Substitutions in a minibinder designed against a Marivivens GFA family protein

The target was a GFA family protein from Marivivens, possibly a single domain of it, and the binder was an 89-residue helical minibinder. All structures and outcomes described here were predicted by computation, and none was measured experimentally.

Target sequence: MSRKSELPLYTGGCQCGAVRFRTSQLLDNAHVCFCRMCQRASGGMAMGWVGVANPALTWTKGLPNTFSSSEGVGRGFCKECGTTLYFSRASRSYQFLALAAFDDPHDIEIRFTWGNESKLDQLAQCAEVPAHNSIEDTASFERARLTNKQFKIKH

Starting binder sequence: MSREERDEAWLRRFARISLEELPLEDAVEEAALAMMLILGIPLSDRERYRELRDAVRRVIEEGRERGEPIEETVDRLVEVRRRMRAALQ

Predicted complex (target, then binder):
């Protein structure tokens, strides 16, 4: 029997901190979905997802609300701030967690893409239009920084 | 690393974790799905999906009945994918 390697603890949650999770194991199936359902669920051009087996997932604060988006399909979100947190099928023993809800998403390698028939051509335009950094408007940035309701990760 | 090498390395890692973390039915379906993706078979091809799922199930069940190390089961899953690729040529 092969020995399971030790994996780092993964944590994450919604923008406001009302809903938090942890897991010690990710399924190696992280992907980006461009389908219309994921576009509408997030209000964005795509959603990143990664699978976590149900026994490996713990909601450490709060619980997501769920929208039944089709028969046997649930989409979890924070009712306080709206952050999309998961996609699940009732017939499966795992959930897809929103990649961007992880506290450190940079270490999660993308394995494939999904829903490419609905991918917005505008994604390619991002490389061709002027780029600005959010700190270029000092007065507006400072007000946003001082008043934001974003959860602060403790280290 | 070639595309073939990347696909095989990913299949090995994904299948191992799936076998460790998921119940039999989910692990079978996830491994079959991974194979469909790296073989480029449309997911609407239900006959090919059923063929892969059945072959994957047989490999996993036989490995568990024998008590073999997971790595040997993963090796045999890689062979299922290789045989399907040859059959598609």
């Amino acid at each position: 029997m092969s020995r399971k390697s030790e994996l780092p603890l993964y944590t994450g949650g919604c923008q406001c901190g009302a809903v938090r999770f942890r897991t010690s194991q990710l399924l190696d199936n992280a992907h980006v979905c461009f389908c219309r359902m994921c576009q509408r669920a997030s209000g964005g051009m795509a959603m990143g997802w990664v699978g976590v087996a149900n026994p490996a997932l713990t909601w450490t604060k709060g619980l997501p609300n769920t929208f039944s988006s089709s028969e046997g399909v649930g989409r979890g979100f924070c009712k306080e701030c709206g952050t999309t947190l998961y996609f699940s099928r009732a017939s499966r023993s795992y959930q897809f967690l929103a990649l961007a809800a992880f506290d450190d998403p940079h270490d999660i390698e993308i394995r494939f893409t999904w829903g490419n028939e609905s991918k917005l051509d505008q994604l390619a335009q991002c490389a061709e239009v002027p780029a600005h950094n959010s700190i270029e408007d000092t007065a507006s940035f400072e007000r946003a920084r001082l008043t934001n309701k974003q959860f602060k990760i403790k280290h | 690393m070639s595309r073939e090498e990347r696909d095989e390395a990913w299949l090995r890692r994904f299948a191992r974790i799936s076998l460790e973390e998921l119940p039999l039915e989910d692990a079978v379906e996830e491994a079959a799905l991974a194979m469909m993706l790296i073989l480029g078979i449309p997911l609407s091809d239900r006959e090919r999906y059923r063929e892969l799922r059945d072959a994957v199930r047989r490999v996993i069940e036989e490995g568990r009945e024998r008590g073999e190390p997971i790595e040997e089961t993963v090796d045999r899953l890689v062979e299922v994918r290789r045989r399907m690729r040859a059959a598609l040529q």

The site on the target comprised loop residues Gln25 to Asn29, Ser91 to Ser93 and Arg111, strand residues Ala53, Tyr94, Phe112 and Trp114, and helix residues Pro55 and Ala56. The starting binder met it with its first two helices and adjoining loops. Each trial was made from the best design so far and compared with it.

In trial 1, E29D and L33F together moved predicted binding upward. In the binder's second helix, Asp29 kept the salt bridge that Glu29 had made with target Arg92. Binder Leu33 had rested against target Trp114, whereas Phe33 reached Phe112 as well. The larger ring may have covered this aromatic patch better, although neither substitution was tested alone. Both were carried forward.

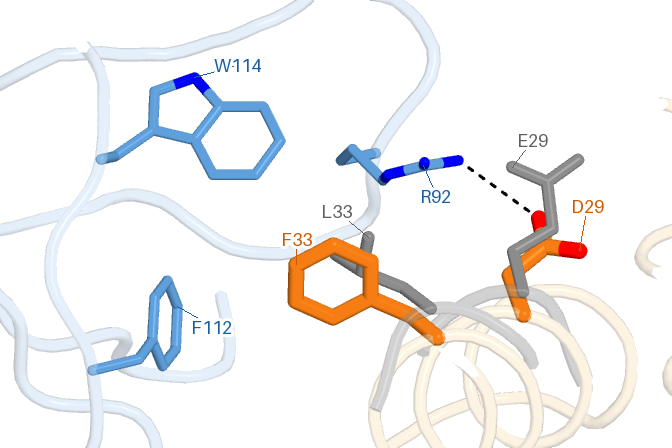
L33F and E29D beside target Arg92, Phe112 and Trp114, with old side chains in gray, new ones in orange and target residues in blue. Dashes in these pictures mark polar contacts in a single prediction; some don't hold up in repeat predictions, and the text doesn't count them.

Under E21L, in trial 2, predicted affinity went down. Glu21, in the binder's first helix, had lain against target Gln25 and Leu27; leucine kept Gln25 but exchanged Leu27 for Ala53. These contacts did not clearly explain the decline, and the substitution was set aside.

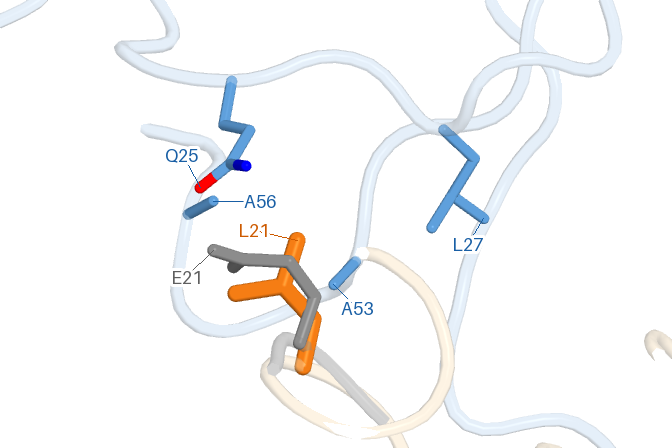
E21L with target Gln25, Leu27, Ala53 and Ala56.

For the F14Q and D26Y variant of trial 3, modelled affinity fell sharply. In the first helix, binder Gln14 touched target Asp28 but lacked the phenylalanine's contact with Asn29. In the second, binder Asp26 had hydrogen-bonded to the side chain and backbone of target Ser93. Tyrosine lost those bonds, instead lying along target Ser91 to Ser93 and bonding to the Ser91 backbone. The pair was discarded.

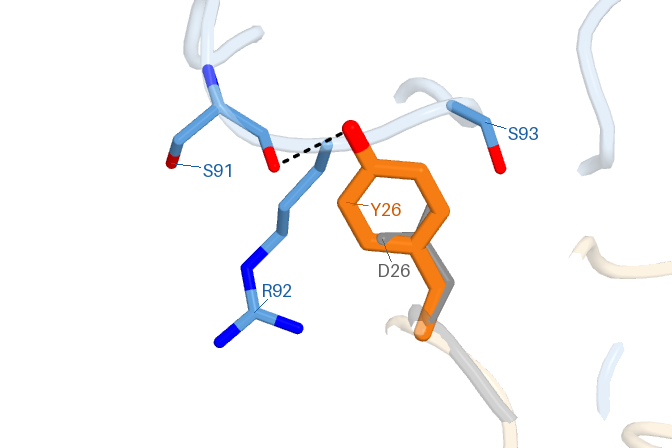
D26Y with target Ser91, Arg92 and Ser93.

In trial 4, W10R was predicted to be strongly detrimental. Trp10, in the binder's first helix, had hydrogen-bonded to the backbone of target Asp28 and leaned on Arg111 and Phe112. The variant could not be placed reliably on the target and was dropped. Plausibly, arginine lacked the broad ring this surface favored and brought positive charge close to target Arg111.

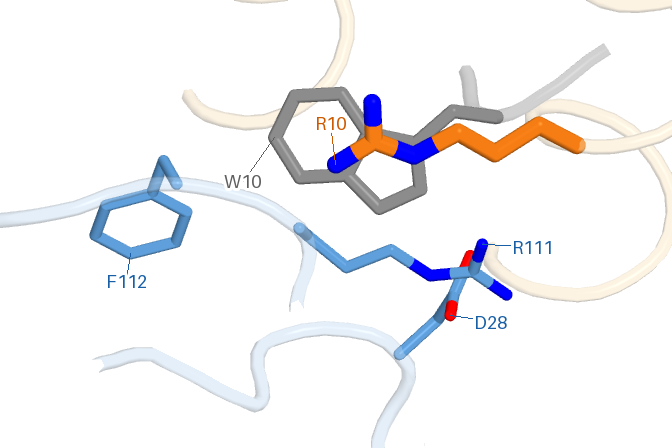
W10R with target Asp28, Arg111 and Phe112.

Trial 5 evaluated W10R, P23D and R81Y, which hurt predicted binding. In a shifted pose, binder Arg10 formed salt bridges with target Asp28 and Glu109 but sat near the like-charged Arg111, while binder Arg13 lost its salt bridge to Asp28. The backbone of binder loop residue Asp23 bonded to target Ser93, and position 81, in the binder's fourth helix, made no lasting contact before or after. The new bonds apparently did not compensate for those lost, and none of the substitutions was kept.

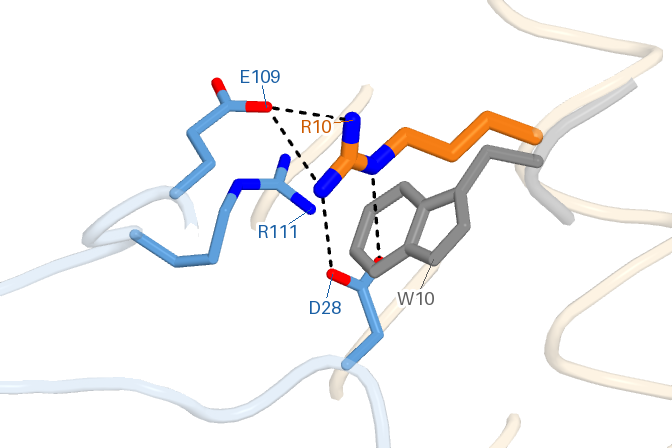
W10R with target Asp28, Glu109 and Arg111, the old binder superimposed on the new pose.

In trial 6, E21K, L22T and L37Q sent predicted binding steeply downward. No dependable pose emerged, and the set was rejected. Besides reversing the charge at binder position 21, it removed loop residue Leu22 from against target Leu27, Ala53 and Tyr94, and second-helix Leu37 from against target Phe112. Polar replacements probably suited these hydrophobic surfaces poorly, though individual effects were unresolved.

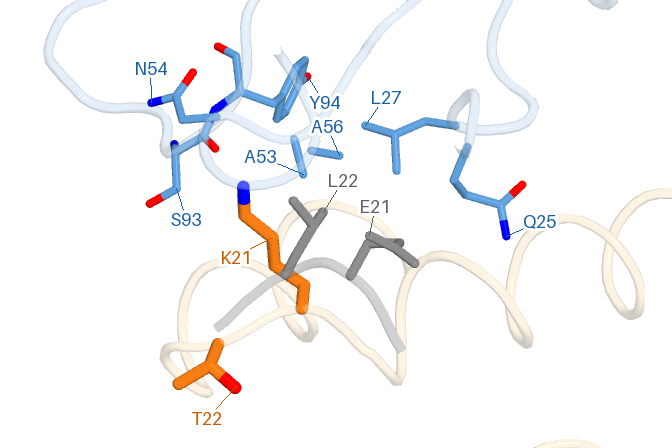
E21K and L22T, superimposed on the earlier design's pose, with target Gln25, Leu27, Ala53, Asn54, Ala56, Ser93 and Tyr94.

Under R13K and L22F, in trial 7, computed affinity dropped greatly. The variant's position on the target was uncertain, and it was not retained. Lysine kept the charge of binder Arg13 but may have paired less well with target Asp28, or phenylalanine may have crowded the space that binder Leu22 had filled.

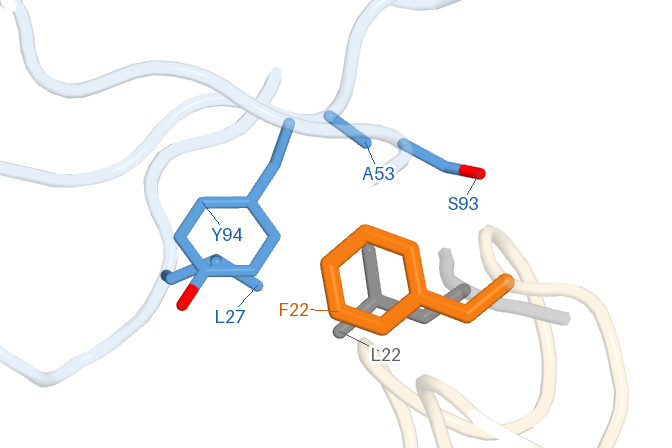
L22F with target Leu27, Ala53, Ser93 and Tyr94.

For F14Q alone, in trial 8, predicted affinity rose. Binder Gln14 again kept contact with target Asp28 and gave up Asn29, which now hydrogen-bonded to binder Glu30. Binder Asp26 also gained a salt bridge with target Arg92. A smaller, polar side chain may have suited this polar loop better than an aromatic ring. F14Q was carried forward, and its result implicated D26Y in the loss seen in trial 3.

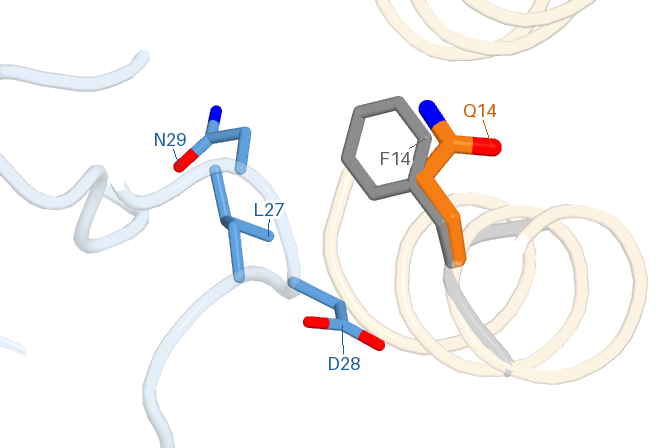
F14Q with target Leu27, Asp28 and Asn29.

In trial 9, I17V, L22M and F33L were highly detrimental to modelled binding. No trustworthy pose was obtained, and the set was discarded. The substitutions shortened binder Ile17, which had touched target Gln25 and Leu27, made position 22 more flexible, and removed the ring facing target Phe112 and Trp114. All remained hydrophobic, suggesting that shape also mattered at one or more of these positions.

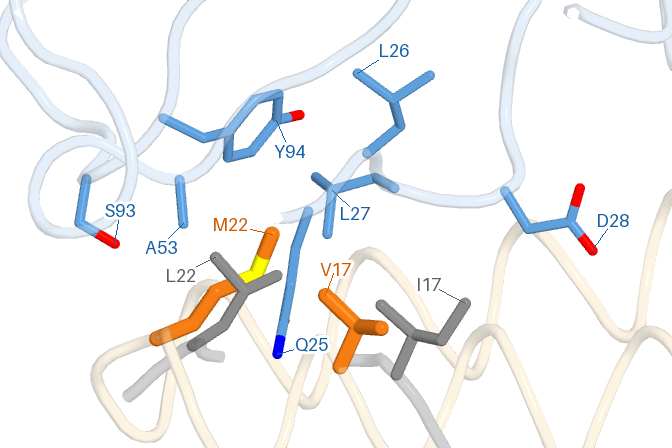
L22M and I17V with target Gln25, Leu26, Leu27, Asp28, Ala53, Ser93 and Tyr94.

Trial 10 evaluated P23T, which neither helped nor hurt predicted binding appreciably. In the binder's loop, threonine lay against target Ser93 as proline had, while binder Glu21 lost touch with target Leu27. The proline ring thus seemed dispensable, but the substitution was not adopted.

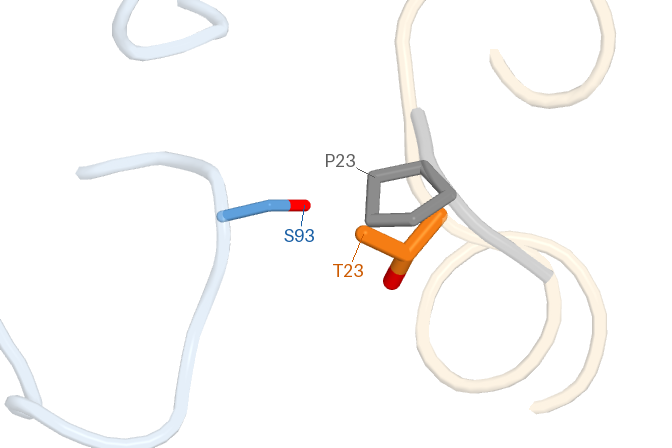
P23T with target Ser93.

In trial 11, R13L and E20V moved predicted binding far downward. The complex could not be modelled with confidence, and the pair was dropped. Binder Glu20 had only grazed target Gln25, so losing the salt bridge from binder Arg13 to target Asp28 was the likelier cause, though this trial could not separate the two.

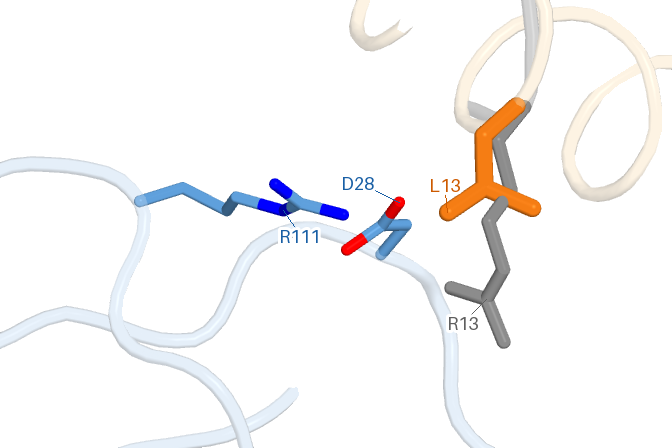
R13L, superimposed on the earlier design's pose, with target Asp28 and Arg111.

Under D26N, F33K and L37E, in trial 12, expected affinity went down markedly. This variant also lacked a reliable pose and was rejected. Asparagine removed the charge with which binder Asp26 had paired with target Arg92, while the other substitutions put charges where the binder had covered target Phe112 and Trp114. Any of these could have contributed.

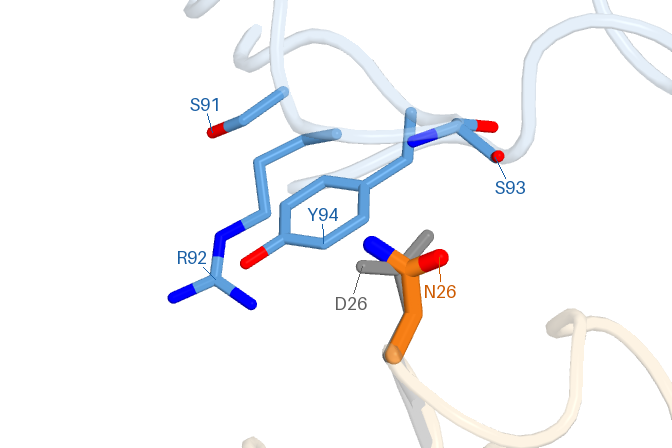
D26N, superimposed on the earlier design's pose, with target Ser91, Arg92, Ser93 and Tyr94.

For R13A, in trial 13, predicted affinity fell steeply. Binder Ala13 scarcely reached target Asp28 and could form no salt bridge. Engaging Asp28 therefore appeared to outweigh any repulsion between binder Arg13 and nearby target Arg111, and the arginine was kept.

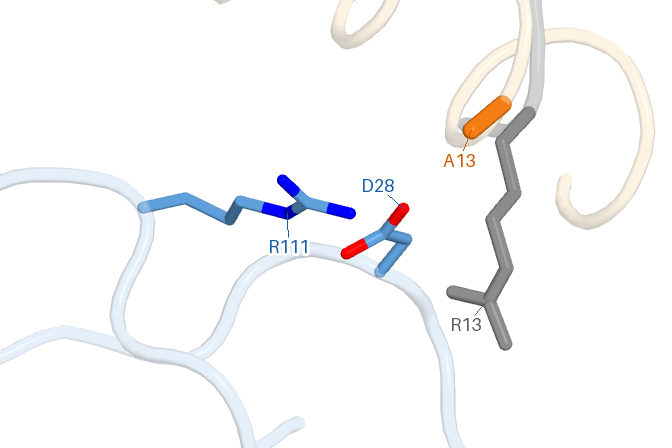
R13A with target Asp28 and Arg111.

In trial 14, E21Q was essentially neutral for computed binding. Binder Gln21 touched target Gln25 and Leu27 just as the similarly shaped glutamate had, suggesting that the negative charge contributed little. The best design so far was unchanged.

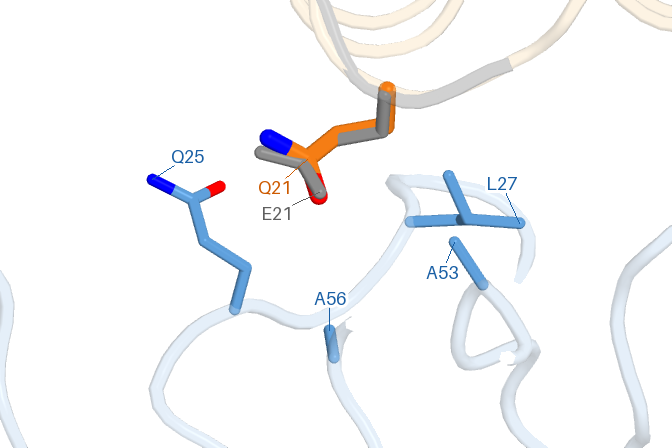
E21Q with target Gln25, Leu27, Ala53 and Ala56.

Trial 15 evaluated S18K, E21L and P23S, which helped predicted binding. The pose shifted, and at first-helix position 18, where serine had made no lasting contact, lysine took over the salt bridge to target Asp28 from binder Arg13. Binder Leu21 met target Gln25 and Ala53, and binder Ser23 hydrogen-bonded to target Ser93 through both backbone and side chain. Binder Gln14 gained a bond to the backbone of target Leu26, while binder Trp10 traded its bond to target Asp28 for packing. Because E21L alone had been unfavorable in an earlier design, the gain may have depended on the new polar contacts or the shifted pose. All three were carried forward.

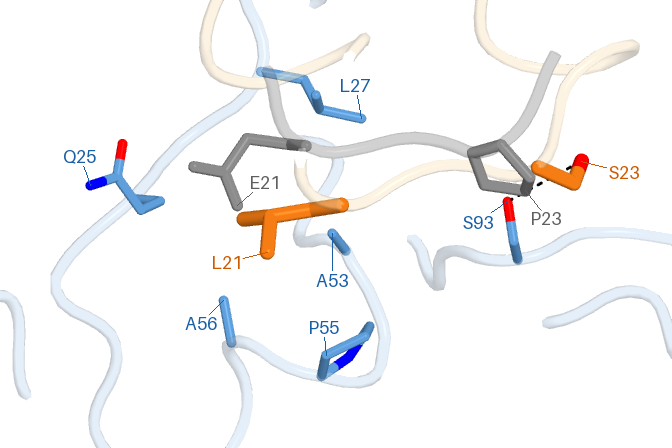
E21L and P23S with target Gln25, Leu27, Ala53, Pro55, Ala56 and Ser93.

In trial 16, S23Y moved predicted binding downward. Binder Tyr23 kept the backbone bond to target Ser93, but its side chain merely rested against that residue. Loss of the side-chain hydrogen bond probably explained the decline, and serine was retained.

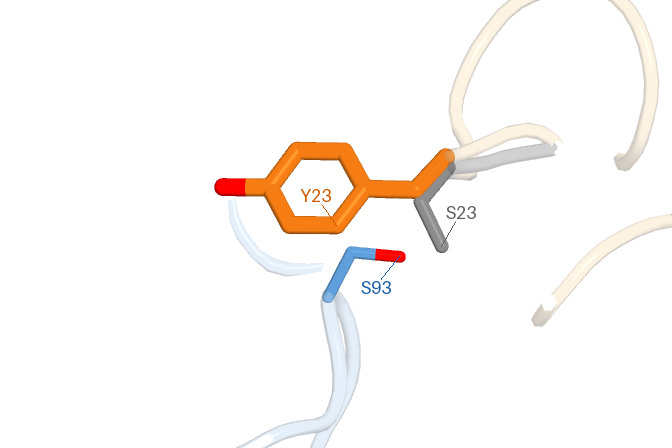
S23Y with target Ser93.

The best design overall was that of trial 15, carrying F14Q, S18K, E21L, P23S, E29D and L33F. It was predicted to bind far better than the starting design, with a confidently modelled interface.

Final binder sequence: MSREERDEAWLRRQARIKLELLSLEDAVDEAAFAMMLILGIPLSDRERYRELRDAVRRVIEEGRERGEPIEETVDRLVEVRRRMRAALQ

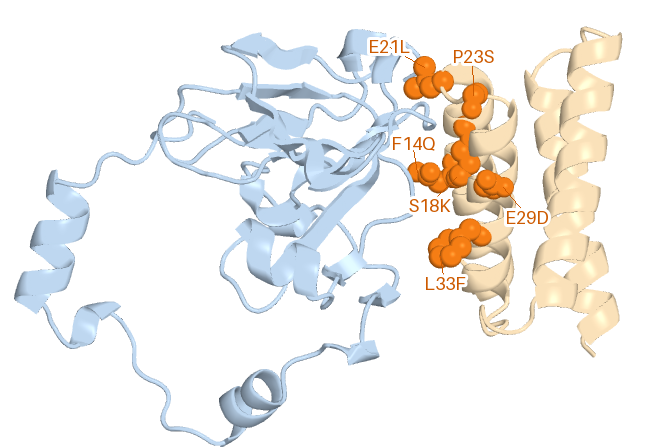
The final complex, with the target in pale blue, the binder in pale orange and side chains that differ from the start as orange spheres.

Taken together, the predictions favored a binder that engaged both polar loops of the site and covered the hydrophobic surfaces beside them. Around target Asp28, they favored tryptophan at binder position 10, glutamine at 14 and a positive partner for the aspartate, first Arg13 and later Lys18. Around target Arg92 to Tyr94, they favored a small hydrogen-bonding residue at binder position 23 and acidic Asp26 and Glu30, although Glu30 was never varied. Hydrophobic contact came from binder Ile17, from Leu22 against target Leu27, Ala53 and Tyr94, and from Phe33 and Leu37 against target Phe112, with support only from combined substitutions. Binder position 21 tolerated glutamine, while leucine was favored only alongside other changes. The predictions argued against arginine at binder position 10, tyrosine at 23 or 26, leaving target Asp28 without a charged partner and, less certainly, reshaping Leu22 or placing polar side chains against the target's aromatic patch.